Substitutions in a minibinder designed against a TlpA family disulfide reductase

The target was a bacterial TlpA family protein disulfide reductase.

Target sequence: MKSFLTVALATLMLASVGCGQAGDKQTAVKVEDAKKLSFTYKTTDGELVDARQFYGKVVIVDIWDTWCGPCRKGIPHFVDLYEQYKGQVEIVGLAFGREGAPKVKAFADQMKINYPNGIFSEEAAKQFGQPRSIPTCFIIGKNGEIAETVVGYRPKEFFEQKIQSLLKA

Starting sequence of the 72-residue minibinder: MTREEIREEVRELYEPLSAGMEPEDIRAMTDDDQVTVFARRLGLWELTDEQDAWIREAAEEARAEYFARLAA

All structures were predicted, and the outcomes came from scoring the modelled interfaces, not from measurement.

The first variant carried Val37→Ala in helix 3 of the binder, and it outperformed the starting design in silico. Valine had rested against the target's Trp67 and Phe96, whereas alanine reached only Trp67, and the binder's Arg41 also stopped packing against target Arg132. Lost contacts do not explain a gain, though a smaller side chain may have let the helix sit more comfortably against the aromatic rings. Ala37 was carried forward.

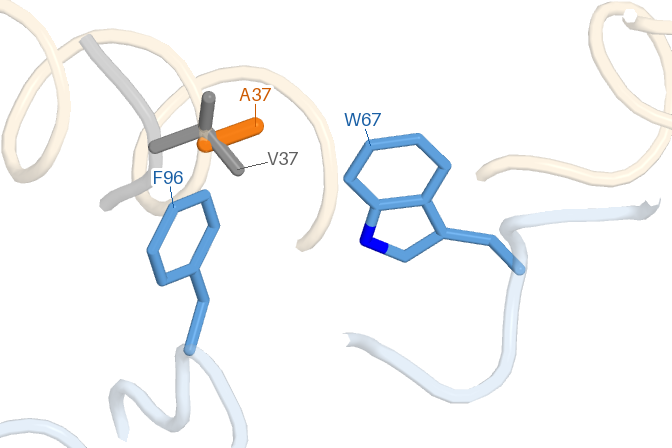
Val37→Ala, with the old side chain in gray, the new one in orange, and the target's Trp67 and Phe96 in blue. Throughout, dashed lines are the polar contacts of just the one model drawn; a bond that most other predictions lack is treated as absent in the text.

Pro16→Asp, in helix 1, was predicted to be very harmful and was dropped. Proline had only grazed the target's Arg132 and Ser133. Aspartate formed a salt bridge with Arg132, and the binder's Arg41 regained its packing there, so the contacts alone would have suggested an improvement. Possibly the cost of partly burying a carboxylate outweighed the ion pair, or proline mattered to the local shape of the helix.

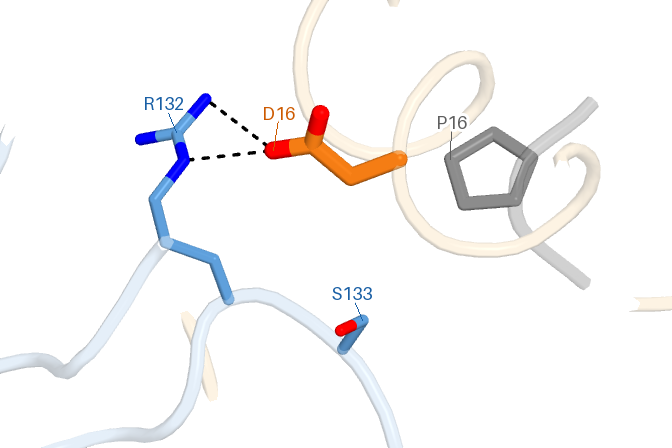
Pro16→Asp beside the target's Arg132 and Ser133.

The next variant combined Arg41→Val in helix 3 with the loop substitutions Thr30→Ser and Glu46→Lys, and it was superior by the score. In the best design so far, Arg41 had lain against target Phe96 and hydrogen bonded to the backbone of target Arg132. Valine packed against both, while the binder's Arg40 gained a hydrogen bond to the Phe96 backbone. Positions 30 and 46 had no consistent contact with the target before or after. Removing a positive charge near Arg132 was a plausible source of the gain, but the substitutions were not separated, and all three were kept.

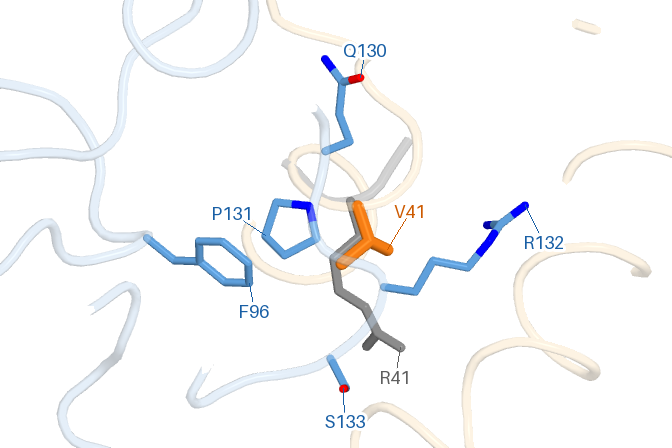
Arg41→Val among the target's Phe96, Gln130, Pro131, Arg132 and Ser133.

Glu60→Arg, in helix 4, was predicted to be harmless, with no advantage over the best design so far. Neither side chain engaged the target, which probably explained why a full charge reversal mattered so little. Glu60 stayed.

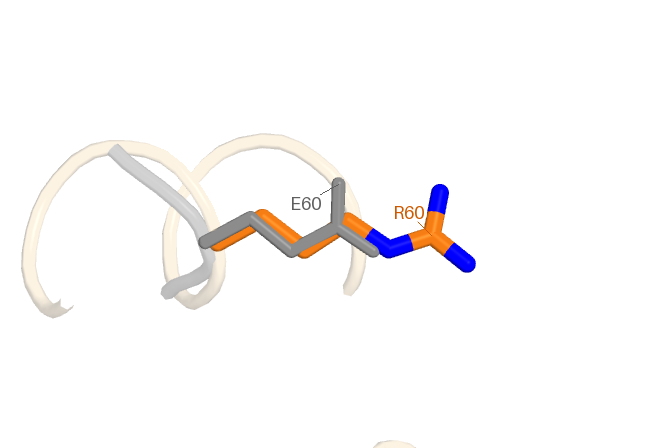
Glu60→Arg, with no target residue near enough to be drawn.

For Asp52→Lys, in the same helix, the predicted effect was negative. Aspartate had been just within reach of the target's Arg98, and lysine made no lasting contact. Because charges interact over a distance, even a loosely placed carboxylate could have offered an attraction that lysine turned into repulsion. Asp52 was retained.

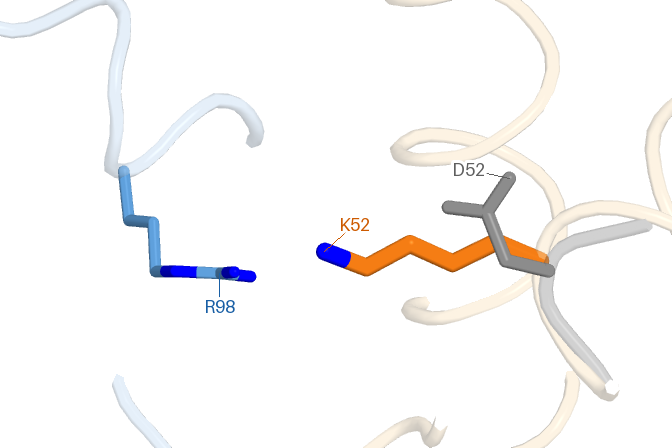
Asp52→Lys and the target's Arg98.

Arg40→Lys, in helix 3, came out about level by the score and was not adopted. Lysine preserved arginine's packing against target Phe96 and the hydrogen bond to its backbone, and added bonds to the backbone of the target's Gly97 and Phe120. The binder's Ala37 also reached Phe96. Against that, binder Thr36 lost its hydrogen bond to target Arg98, and binder Val41 came away from target Arg132. The gains and losses may simply have cancelled.

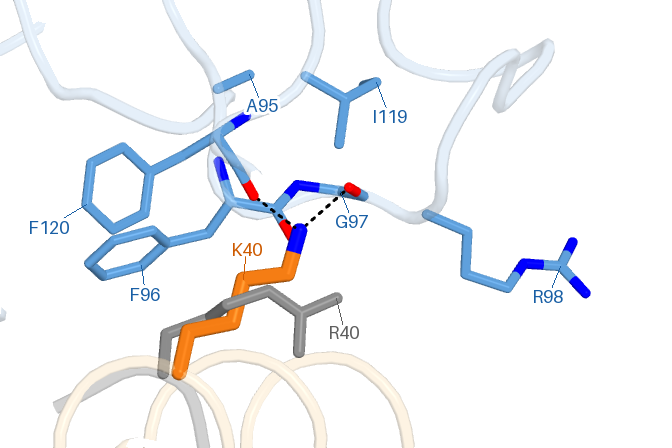
Arg40→Lys with target residues including Phe96, Gly97, Arg98 and Phe120.

A variant with Gly20→Phe in a loop and Val35→Gln and Thr36→Ile in helix 3 underperformed badly in silico and was discarded. Glycine had skimmed the target's Pro70, and the much larger phenylalanine still only brushed Pro70 and Ser133. Glutamine gave up valine's marginal contact with target Arg98. Threonine had fitted against the target's Gly97 and Arg98 and hydrogen bonded to the latter; isoleucine, which has no hydroxyl, lay against Phe96 and Arg98 without that bond. Binder Ala37 gained contact with Phe96. The missing bond, a poorly buried ring or the loss of glycine's backbone freedom could each have contributed.

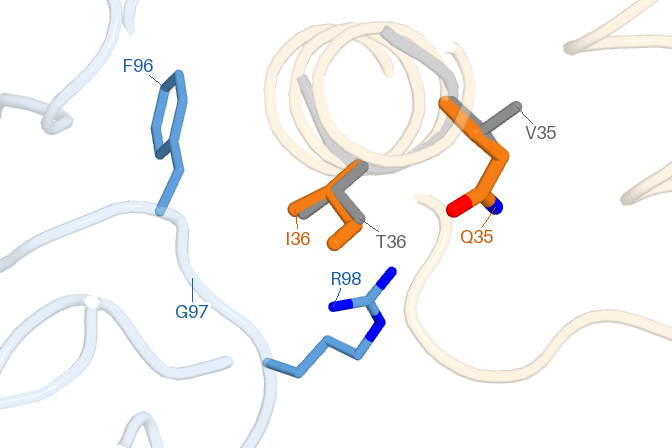
Thr36→Ile and Val35→Gln near the target's Phe96, Gly97 and Arg98.

The predicted effect of Val41→Met was neutral, so valine remained. Methionine lay against the same target residues, Phe96 and Arg132. The site evidently accepted a longer, flexible nonpolar side chain, but the extra length found no new partner.

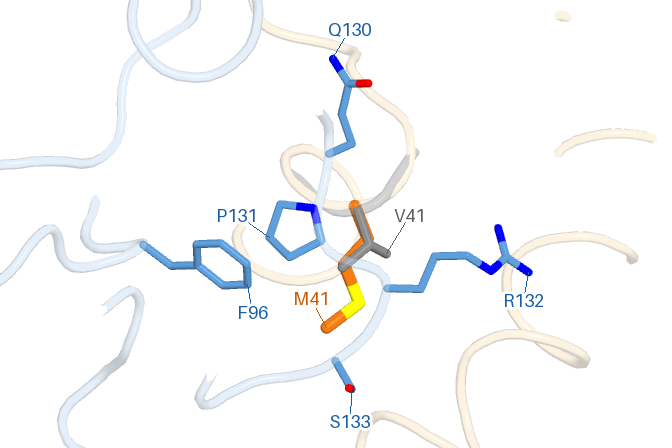
Val41→Met with the target's Phe96 and Gln130 through Ser133.

Leu13→Ala, in helix 1, performed about as well in silico as the best design so far and was not taken up. Both side chains made only glancing contact with target Arg132, so there was apparently little to lose by shortening the leucine in this design. The binder's Val41 slipped off target Phe96 without an evident penalty.

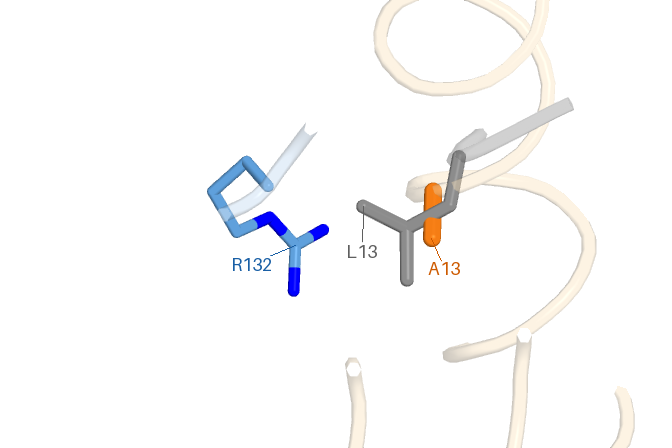
Leu13→Ala next to the target's Arg132.

Val41→Phe was predicted to stabilize the complex, and this variant became the best design so far. Where valine had touched the target's Phe96 and Arg132, the ring also covered Pro131 and Ser133, and binder Ala37 now met Phe96. Hydrogen bonds from binder Thr36 to target Arg98 and from binder Arg40 to the Phe96 backbone disappeared. A broad, flat ring can pack well against another aromatic ring, a proline and the aliphatic part of an arginine. That wider coverage, which methionine had not provided, seemed to be worth more than the lost hydrogen bonds.

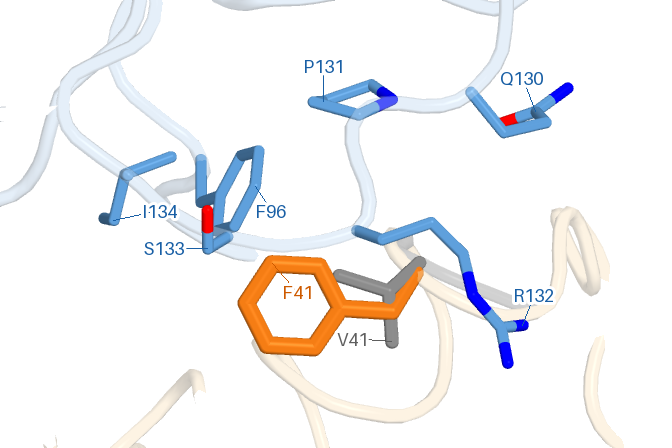
Val41→Phe with the target's Phe96 and Gln130 through Ile134.

Gly43→Leu, in the loop after helix 3, was far inferior by the score, and glycine was kept. Leucine turned a faint contact with target Gln130 into real packing, and binder Phe41 gained a backbone hydrogen bond to the same residue, so the contacts did not account for the result. Glycine at the end of a helix often adopts backbone angles that other residues find costly, and leucine may have strained the turn.

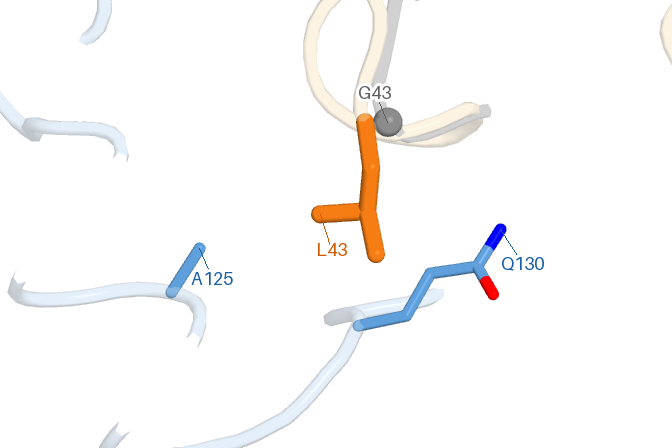
Gly43→Leu beside the target's Ala125 and Gln130.

Phe41→Arg restored the starting residue, and its predicted effect was strongly negative. Arginine still lay against the target's Phe96 and Arg132 and hydrogen bonded to the Arg132 backbone, but it no longer packed against Pro131 or Ser133. Binder Glu9 lost its salt bridge to Arg132 and binder Ala37 lost Phe96, although binder Thr36 recovered its hydrogen bond to target Arg98. This single substitution supported the idea that the site preferred a broad nonpolar face to a positive charge next to the target's own arginine. Phe41 stayed.

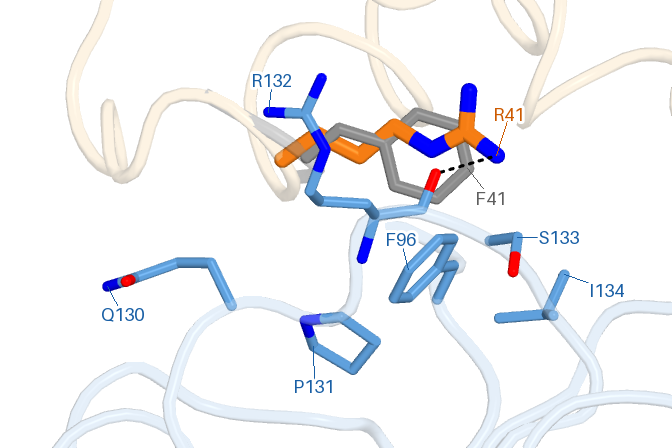
Phe41→Arg with target residues including Phe96, Pro131, Arg132 and Ser133.

Asp33→Met, Ala37→Trp and Leu42→Gln, made together in helix 3, were predicted to destabilize the complex severely, and none was kept. The binder could no longer be placed reliably, so there were no new contacts to read. Asp33 had packed against target Trp67 and formed a salt bridge with target Lys103, Ala37 had fitted against Trp67 and Phe96, and Leu42 had lain at the fringe of target Arg132. Crowding by tryptophan, loss of the ion pair and disturbance of the binder's own packing by glutamine were all possible causes.

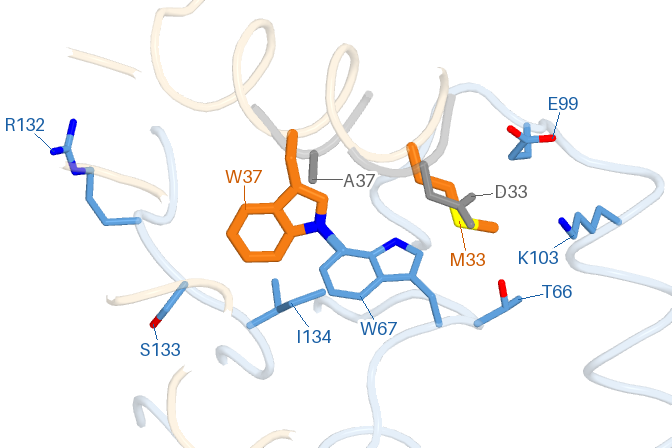
Asp33→Met and Ala37→Trp with target residues including Trp67, Glu99, Lys103 and Arg132.

Another variant joined Leu13→Ala, Ala37→Gly and Phe41→Asp. It was predicted to be very harmful and was set aside, with its position on the target left uncertain. In the best design so far, Leu13 now packed against target Arg132, Ala37 against the target's Trp67 and Phe96, and Phe41 across Phe96 and the loop around Arg132. Aspartate put a small charged group in place of that ring, and glycine both removed a contacting methyl group and could have loosened the helix. The blame could not be assigned to any one of the three.

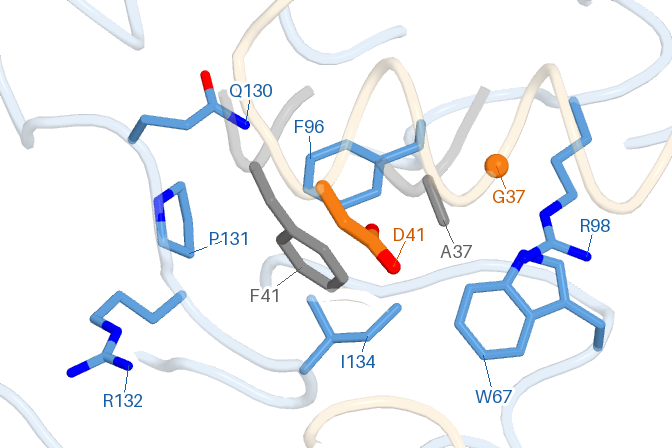
Phe41→Asp and Ala37→Gly with target residues including Trp67, Phe96, Pro131 and Arg132.

Leu13→Glu underperformed in silico, so leucine remained. Glutamate kept the packing against target Arg132 and added a salt bridge to it, while binder Ala37 lost contact with target Phe96. Arg132 already had a partner in the binder's Glu9, and another carboxylate may have added more repulsion and desolvation cost than attraction. Since alanine had been tolerated here in an earlier design, the new charge was a likelier cause than the loss of leucine's bulk.

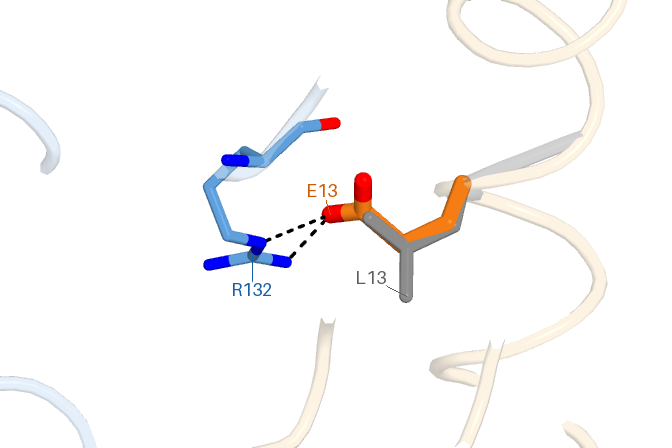
Leu13→Glu near the target's Arg132, with the old binder superimposed on the new pose.

Trp45→Asn, in the loop after helix 3, was inferior by the score, and by a wide margin. The indole had spread over the target's Phe120, Ser121, Glu122 and Ala125, of which asparagine reached only Glu122. Elsewhere, binder Arg40 gained a hydrogen bond to the backbone of target Phe96 and binder Phe41 reached target Ile134, while binder Ala37 lost Phe96. A small polar side chain apparently could not replace so much packing surface, and Trp45 was retained.

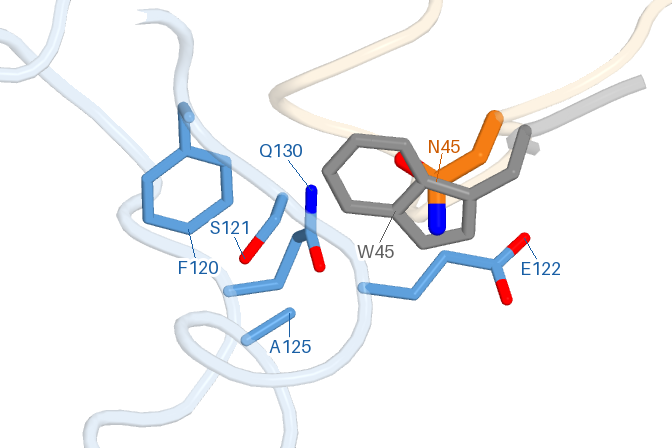
Trp45→Asn with the target's Phe120, Ser121, Glu122, Ala125 and Gln130.

Arg40→Met was predicted to be harmless but no improvement, and arginine was left in place. Methionine maintained the packing against target Phe96 and added a backbone hydrogen bond to target Gln130. Binder Phe41 reached target Ile134, and binder Arg56 no longer sat close to the like charge of target Arg98. In exchange, the binder's Thr36 and Ala37 lost their packing against Arg98 and Phe96, respectively. As arginine, lysine and methionine all served here, a long side chain lying against Phe96 seemed more relevant than its charge.

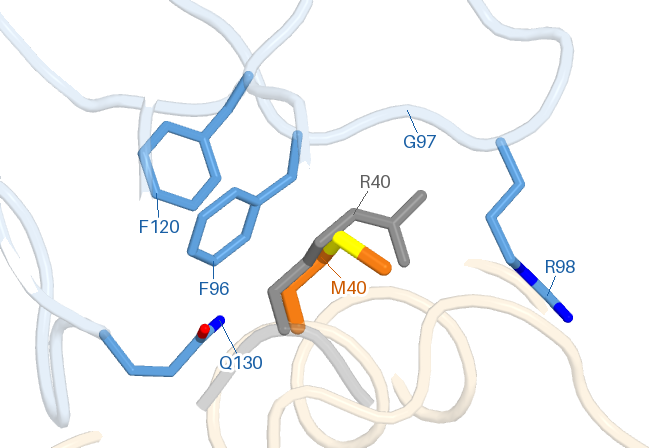
Arg40→Met with the target's Phe96, Gly97, Arg98, Phe120 and Gln130.

Ala37→Arg was predicted to destabilize the complex greatly and was rejected. Arginine kept contact with target Trp67 but not Phe96, and the disturbance spread: the binder's Leu13, Leu17 and Met21 parted from the target's Arg132, Trp67 and Pro70, respectively. A long, charged side chain in this tight spot probably levered helix 1 and the following loop away, which fitted the earlier preference for alanine over valine.

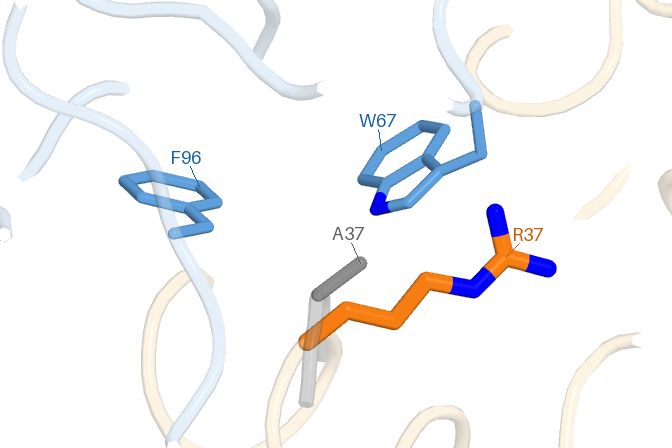
Ala37→Arg against the target's Trp67 and Phe96.

The best design overall was the one produced by Val41→Phe. It differed from the start by Thr30→Ser, Val37→Ala, Arg41→Phe and Glu46→Lys, was far superior to it by the score, and had a confidently predicted interface.

Final sequence: MTREEIREEVRELYEPLSAGMEPEDIRAMSDDDQVTAFARFLGLWKLTDEQDAWIREAAEEARAEYFARLAA

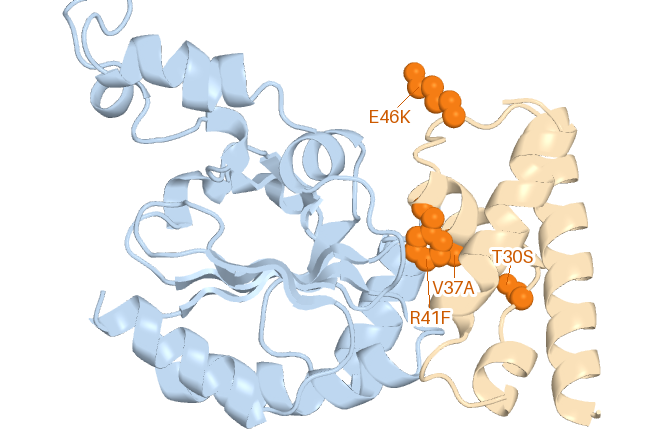
The whole final complex, with the target in pale blue, the binder in pale orange, and the side chains that differ from the start as orange spheres.

Taken together, the predictions favored a binder that laid helix 3 closely against the target's Trp67 and Phe96 and covered the neighboring surface with aromatic rings. The clearest preferences were for a small alanine at binder position 37, a phenylalanine at 41 spanning the target's Phe96 and Pro131 through Ser133, and a tryptophan at 45 over the target's Phe120 through Glu122 and Ala125. Binder position 40 accepted long side chains with or without a positive charge. The binder's Leu17, Met21 and Met29 completed the nonpolar cover of Trp67, though they were never varied, and its Thr36 lay against Phe96 and Arg98.

Around this core, the binder's Glu9, Asp25, Asp33 and Asp52 paired in the model with the target's Arg132, Arg72, Lys103 and Arg98, respectively, although only Asp52 was tested alone. The predictions disfavored a positive charge at binder positions 37, 41 and 52, a small polar residue in place of Trp45, and leucine in place of Gly43. They also disfavored extra acidic residues at 13 and 16, even though each formed a salt bridge with Arg132. On this surface, the modelled complex gained more from well-fitted nonpolar side chains than from added hydrogen bonds or ion pairs.